The target is a beta/gamma crystallin from Actinomycetes, possibly a single domain of the protein.

Target sequence: MRRTATALGCLALATALPVASAAPAQAAQGTLTVGFQRFENPSGCYTASLWPMSVQNDADTRAVVYSGPDCTGEQVGVVEPGESGVFEFGTSVRID

Starting nanobody (VHH) binder, numbered sequentially along the chain: EVQLVESGGGLVQAGGSLRLSCVASGIIDPNGFQAWYRQPPGNERDWVATIFKTRTFYADSVKGRFTVSRDNAKNTLYLQMNSLEPEDTATYYCWDQKAQIWGQGTLVTVSS

Folding the sequences together gives this model.
């Protein structure tokens, strides 16, 4: 059997627009600001970068603040969508 | 866009007082997180005071001597500094969390 592959000059039309995919259903939409850092479409656990821990929740789900690292320890507060909070005993924050 | 401009720094004798101002040139959140930091000569920038809504927080070294306040009608953050000590000598910076911006700083020198 001989290889008789004709090279097809594939004119791949570059797709004019990338398909706008929403973030995964379990990620928040919007911005979570923790101290000196902003997180777009946040998902998971974020560590304080300054004291007192400051959280601004411009995302669409609640953020839960914990006393330990990596969202361990006690829950010390909640920041609802559109709200901000300051937590003297906060170390990390979870948002889904 | 937002810019922050500090003023009110200068030379003052130990035991004296100064009031620093930080004027925002854009819209700031009247319930937002704003802070004062200071950088002593040759050192890192240190936290001084924070205001969030009506709550205030202070570094131990300035408690009872410094007061942070805010006038939202004037887009101005204040730091009233009383009983100044030579250790308070630093460039003072204001910071706004929402915009993630710093002012240019104002120098405070406390002579003994």
């Amino acid at each position: 059997m001989r290889r008789t592959a004709t090279a097809l000059g594939c004119l791949a039309l570059a797709t004019a627009l990338p398909v706008a995919s929403a973030a995964p259903a379990q990620a928040a939409q919007g911005t979570l600001t923790v101290g000196f850092q902003r997180f777009e479409n946040p998902s998971g656990c974020y560590t304080a970068s300054l004291w007192p821990m400051s959280v601004q929740n411009d995302a669409d789900t609640r953020a839960v603040v914990y006393s330990g690292p990596d969202c361990t320890g006690e829950q010390v507060g909640v920041v609802e969508p559109g709200e901000s909070g300051v937590f003297e005993f906060g170390t990390s924050v979870r948002i889904d | 866009e937002v810019q922050l401009v500090e003023s009110g720094g200068g030379l003052v004798q130990a035991g004296g007082s100064l009031r620093l101002s930080c004027v925002a040139s854009g819209i700031i959140d009247p319930n937002g997180f704003q802070a004062w930091y200071r950088q002593p000569p040759g050192n890192e920038r240190d936290w001084v005071a924070t205001i969030f809504k009506t709550r205030t927080f202070y570094a131990d070294s300035v408690k009872g001597r410094f007061t942070v306040s805010r006038d939202n009608a004037k887009n101005t953050l204040y730091l009233q500094m009383n009983s100044l000590e030579p250790e308070d000598t630093a460039t003072y910076y204001c910071w706004d969390q929402k915009a993630q911006i710093w002012g240019q700083g104002t120098l405070v020198t406390v002579s003994s």

Every structure and binding outcome described here is a computed prediction, and none has been measured.

Trial 1 changes F to L at position 52, in CDR2 of the binder, and is expected to hurt binding severely. In the starting design, F52 rests against target strand residues S84, G85 and V86. The variant has no reliable modelled pose, so its contacts cannot be read. Glycine leaves the strand backbone exposed, and a flat aromatic ring plausibly covers such a surface better than a smaller, branched leucine. The starting design remains the current lead.

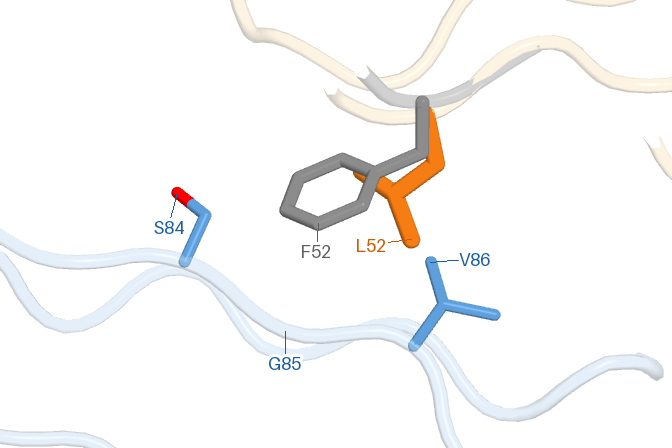
F to L at position 52, overlaid on the earlier pose, with the old side chain in gray, the new one in orange and target residues S84, G85 and V86 in blue. Each close-up shows one of several predicted models, with close polar atoms joined by dashes; the discussion ignores those that don't recur across predictions.

Trial 2 combines F to Y at position 52 with Q to P at position 100, in CDR3. Predicted binding is greatly reduced, and the complex cannot be modelled with confidence. Tyrosine keeps the ring that lies on target S84 to V86 but adds a hydroxyl. Proline constrains the loop and removes a side chain that packs against target F36 and R38, at a position that also hydrogen-bonds to the backbone of target G35. Either mutation could be responsible, and neither is kept.

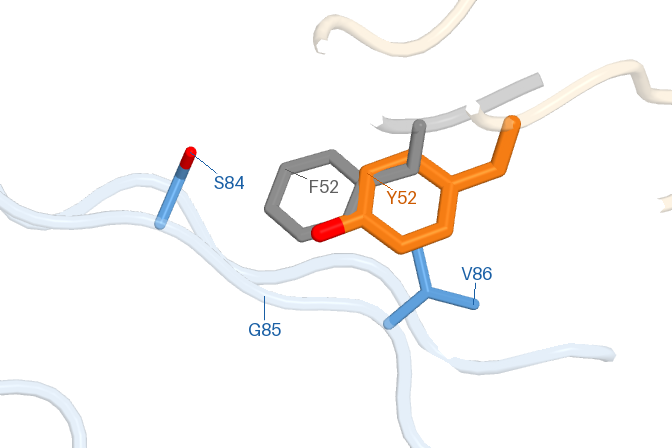
F to Y at position 52, with target S84, G85 and V86.

In trial 3, F to K at position 57, in CDR2, is predicted to destabilize the complex strongly. Binder F57 packs against target P52, V86 and E88, whereas the lysine contacts only target W51 and forms no salt bridge with E88. The pose also shifts: binder F33 loses target S54, and binder W47 loses target W51 and P52. The ring therefore seems to help seat this whole side of the nanobody, which a flexible, charged chain may be unable to do. F57 is retained.

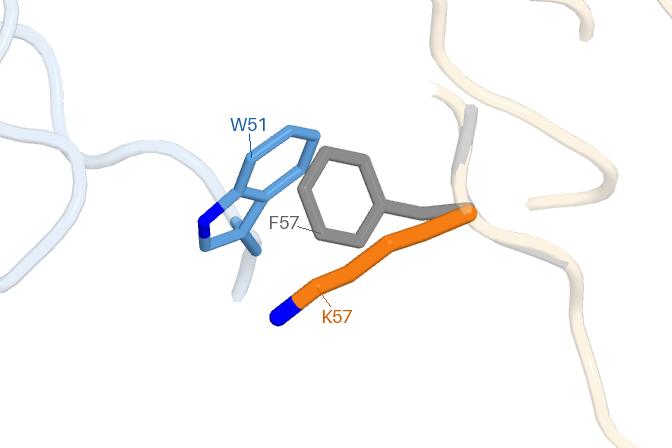
F to K at position 57, with the old binder overlaid on the new pose and target W51 drawn.

Trial 4 makes the mutation Q to N at position 97, in CDR3, which is expected to reduce affinity sharply. Binder Q97 packs against target T33 and S54 and hydrogen-bonds to S54, including its backbone. Asparagine offers the same amide on a chain one carbon shorter, and no dependable pose emerges. A likely reading is that the amide needs the full reach of glutamine to meet its partners. The current lead is unchanged.

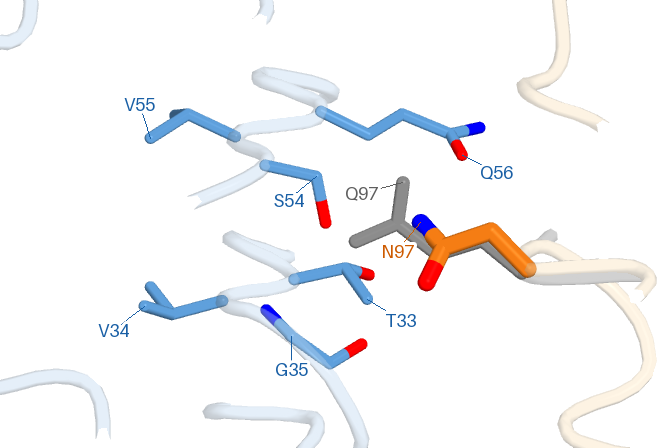
Q to N at position 97, with target T33 to G35 and S54 to Q56.

Trial 5, Q to S at position 97, is predicted to be highly damaging. Serine can donate and accept hydrogen bonds, but it is probably too short to reproduce the bonds to target S54 or the packing against target T33. The placement of the binder is again uncertain, and the mutation is dropped. Polarity alone does not appear to satisfy this site.

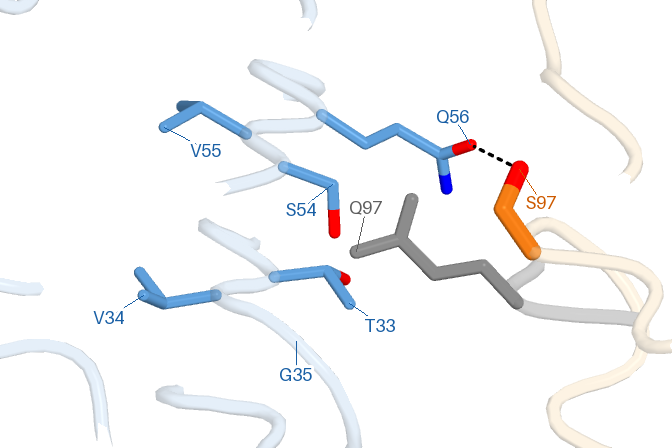
Q to S at position 97, with target T33 to G35 and S54 to Q56.

Trial 6 pairs F to Y at position 57 with K to R at position 98, in CDR3, and predicted binding is improved. Binder Y57 packs against the same target residues as the phenylalanine, namely P52, V86 and E88. Binder R98 keeps the lysine's packing against target Q56 and its backbone hydrogen bond to target R38, and it adds a salt bridge with target D58. The longer reach and broad guanidinium group of arginine suit a carboxylate partner, making this bridge a plausible source of the gain, although the trial does not separate the mutations. Both enter the current lead.

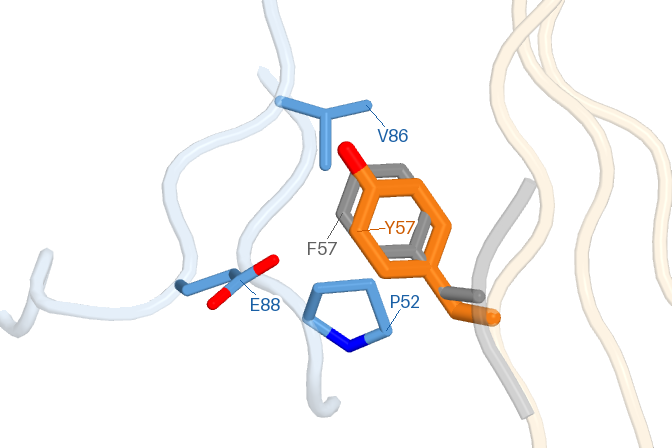
F to Y at position 57, with target P52, V86 and E88.

Trial 7 introduces Q to H at position 100 and is expected to hurt considerably. Binder Q100 hydrogen-bonds to the backbone of target G35 and packs against target F36 and R38. Histidine still touches R38, but it bonds to the backbone of F36 instead and no longer packs against that residue. Nearby, binder W95 loses target G35 and L50, while binder R98 gains a backbone hydrogen bond to target Q56. The rigid ring may disturb how CDR3 fits around the target's G35 and F36 loop, at a cost the new bond does not repay. Q100 stays.

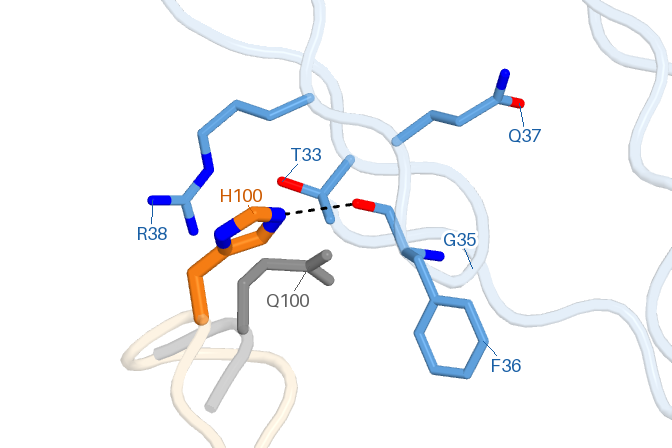
Q to H at position 100, with target T33 and G35 to R38.

In trial 8, T to S at position 50, in CDR2, together with A to S at position 99, in CDR3, is expected to enhance affinity. Both positions lie at the margin of the interface before and after the change, with binder residue 50 grazing target P52 and binder residue 99 grazing target R38. The new contact is elsewhere, as binder F33 in CDR1 now packs against target P52. Removing the threonine methyl might let the surfaces settle closer, but the contacts at the mutated positions do not explain the gain, and neither serine can be credited individually. Both are carried into the current lead.

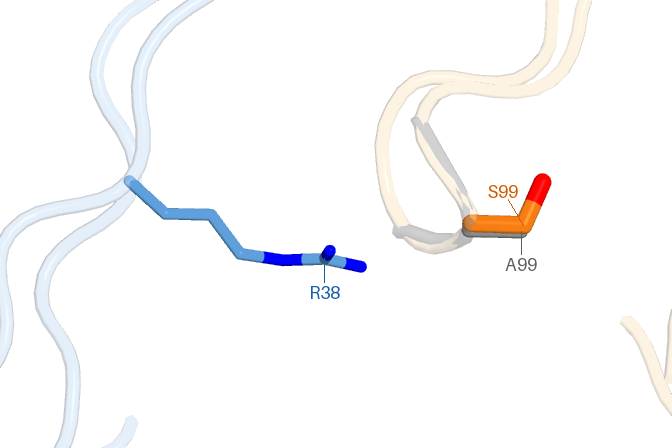
A to S at position 99, with target R38.

Trial 9 changes S to D at position 99, and predicted binding is much reduced. An aspartate near target R38 could in principle form a salt bridge, but the serine's light touch on that residue gives way to no consistent contact with the target at all. The loss of so marginal a contact hardly accounts for the size of the effect. An unpaired charge at the edge of the interface, or an altered CDR3 conformation, may contribute. The current lead keeps S99.

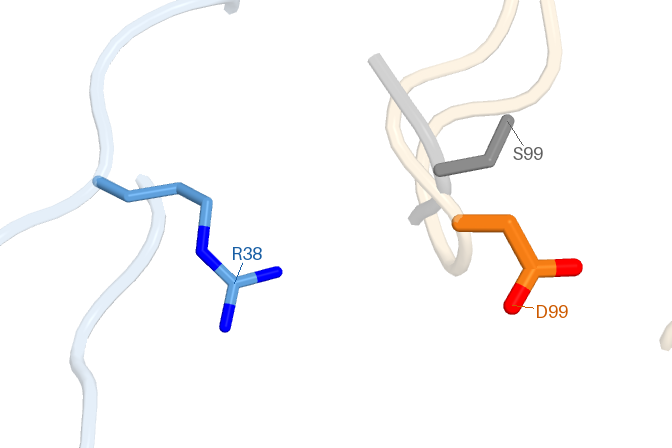
S to D at position 99, with target R38.

Trial 10, F to V at position 52, is predicted to destabilize the complex markedly. Valine is hydrophobic but much shorter than the ring that spans target S84, G85 and V86, and the variant yields no trustworthy pose. Taken with the leucine result, this suggests that the patch requires breadth and flatness as well as a nonpolar surface. The mutation is not adopted.

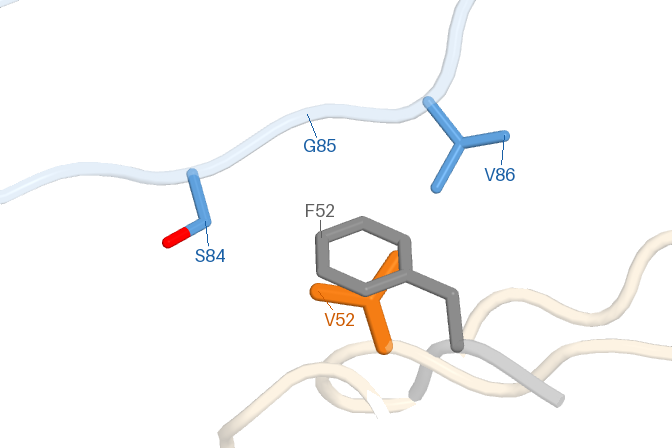
F to V at position 52, with target S84, G85 and V86.

Trial 11 makes the mutation Y to F at position 57, restoring the starting residue, and is predicted to be advantageous. The phenylalanine keeps the tyrosine's packing against target P52, V86 and E88 and also reaches target W51. In addition, binder R55 in CDR2 gains a salt bridge with target E88. Without the hydroxyl, the ring may sit more snugly and leave E88 freer to pair with the arginine. This single mutation shows a predicted preference for phenylalanine in the present background, and it hints that R98 drove the gain in trial 6. The current lead now has F57 alongside S50, R98 and S99.

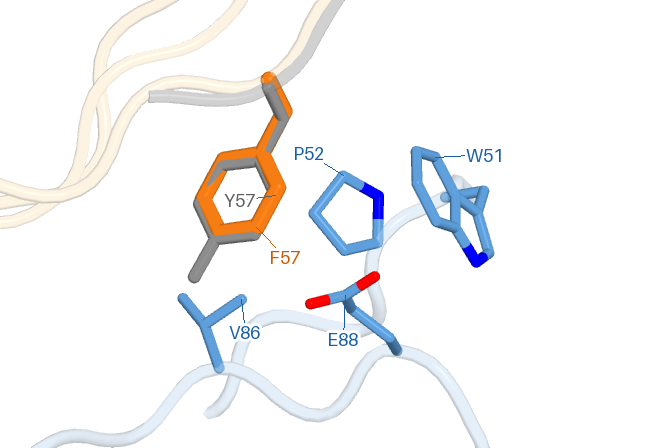
Y to F at position 57, with target W51, P52, V86 and E88.

In trial 12, Q to L at position 97 is expected to reduce affinity substantially. In the current lead, binder Q97 packs against target T33, S54 and Q56, and it hydrogen-bonds to S54 and to the backbones of target G35 and S54. Leucine has comparable bulk but no side-chain donor or acceptor, and the binder can no longer be placed reliably. With the asparagine and serine results, this implies that the site needs both length and a polar tip. Glutamine is kept.

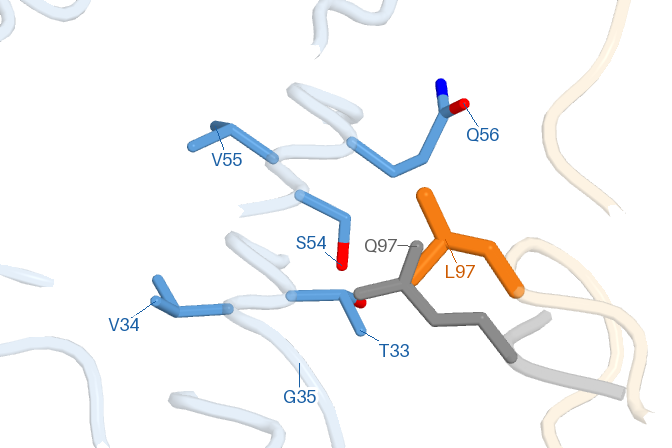
Q to L at position 97, with target T33 to G35 and S54 to Q56.

Trial 13 joins F to I at position 52 with F to H at position 57, a combination predicted to be very damaging. Isoleucine removes the ring lying on target S84 to V86, while histidine puts a smaller, more polar ring where F57 meets target W51, P52, V86 and E88. No credible pose is obtained. The earlier aliphatic substitutions at position 52 suggest that isoleucine could cause the loss by itself, so the effect of histidine remains unknown. Both mutations are discarded.

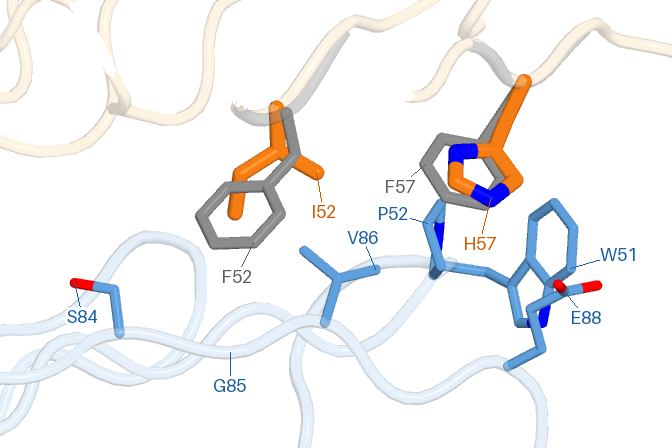
F to I at position 52 and F to H at position 57, overlaid on the earlier pose, with target W51, P52, S84 to V86 and E88.

With Q to Q-like polar chemistry untested there so far, trial 14 changes F to Q at position 52, and predicted binding is steeply reduced. Glutamine is long and has a planar amide, but it is flexible and offers far less nonpolar surface to target S84, G85 and V86. The modelled binding mode is too uncertain to interpret. As with leucine and valine, the missing aromatic face is the simplest explanation, and F52 remains in place.

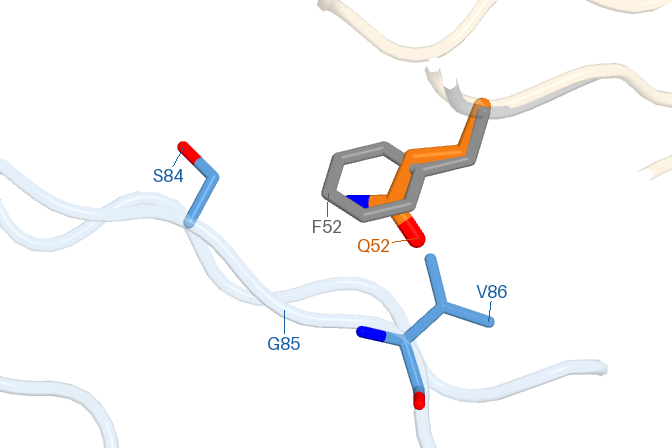
F to Q at position 52, overlaid on the earlier pose, with target S84, G85 and V86.

Trial 15 combines R to K at position 55 with S to D at position 99 and is expected to hurt badly. In the current lead, binder R55 hydrogen-bonds to the backbone of target V86 and forms a salt bridge with target E88, while the backbone of binder S99 now hydrogen-bonds to target R38. The variant lacks a well-defined pose. Lysine keeps the charge but may not engage both of the arginine's partners at once. However, aspartate at position 99 is already strongly unfavorable alone in trial 9, so lysine cannot be judged separately. Neither mutation is carried forward.

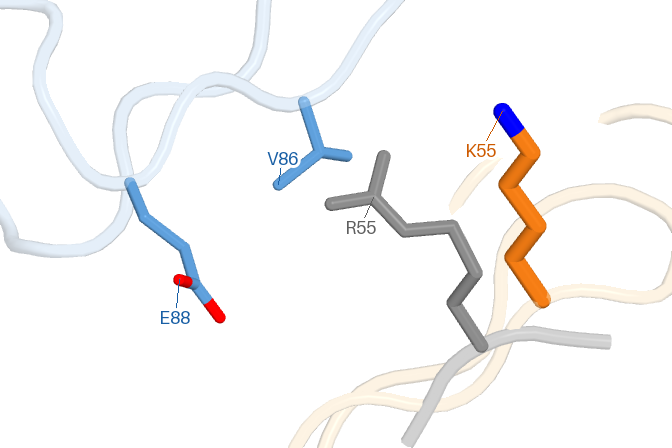
R to K at position 55, with target V86 and E88.

Trial 16 pairs F to V at position 57 with Q to T at position 97 and is predicted to destabilize the complex severely. Valine lacks the ring that covers target W51, P52, V86 and E88, and threonine is probably too short for the hydrogen bonds to target G35 and S54. No convincing pose results. The loss agrees with earlier trials at both positions, but it cannot be apportioned between them. The current lead stands.

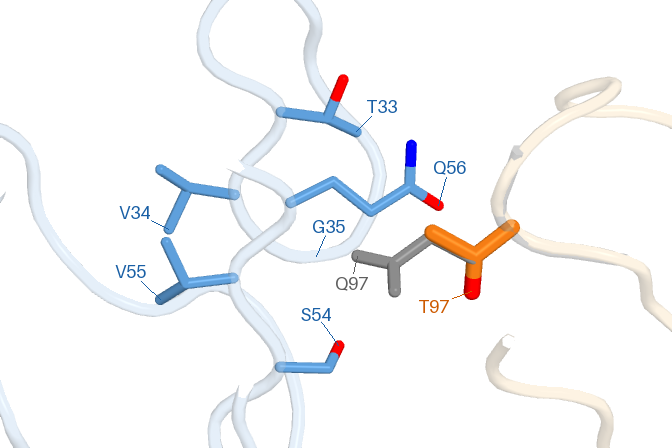
Q to T at position 97, overlaid on the earlier pose, with target T33 to G35 and S54 to Q56.

The best design overall is the one from trial 11. It differs from the start by T to S at position 50, K to R at position 98 and A to S at position 99. Its predicted binding is far better than that of the starting design, and its interface is modelled with confidence.

Final sequence: EVQLVESGGGLVQAGGSLRLSCVASGIIDPNGFQAWYRQPPGNERDWVASIFKTRTFYADSVKGRFTVSRDNAKNTLYLQMNSLEPEDTATYYCWDQRSQIWGQGTLVTVSS

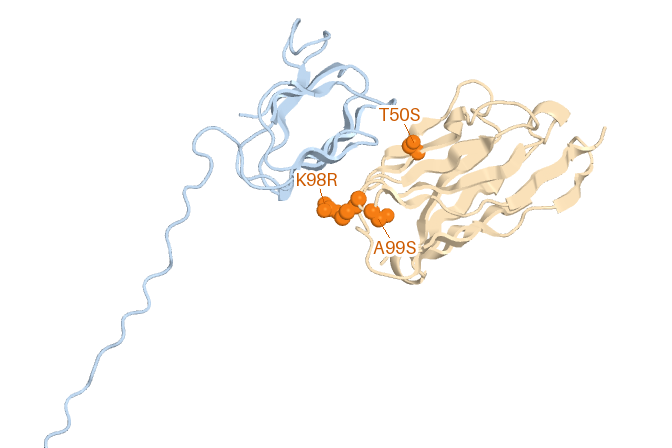
The whole final complex, with the target in pale blue, the binder in pale orange and the side chains that differ from the start as orange spheres.

Against this target, the predictions favor a pair of phenylalanines in CDR2 of the binder. F52 covers target S84 to V86, where leucine, valine and glutamine each fare much worse. F57 covers target W51, P52, V86 and E88, where tyrosine is less favorable and lysine far less so. In CDR3, the predictions favor glutamine at position 97, whose length and amide suit the site around target G35 and S54, and glutamine over histidine at position 100, beside target G35, F36 and R38.

Binder arginines at positions 55 and 98 pair with target E88 and D58, respectively, and serines at positions 50 and 99 are favored as a pair, although none of these residues is isolated as the cause of a gain. Further aromatic packing comes from binder positions that are never varied: F33 on target L50, P52, S54 and V86, W47 on target W51, and Y37, W95 and W102 around target F36. The changes the predictions argue against are removing either CDR2 ring, shortening Q97 or making it nonpolar, placing histidine at position 100, and placing aspartate at position 99, despite the nearby target R38.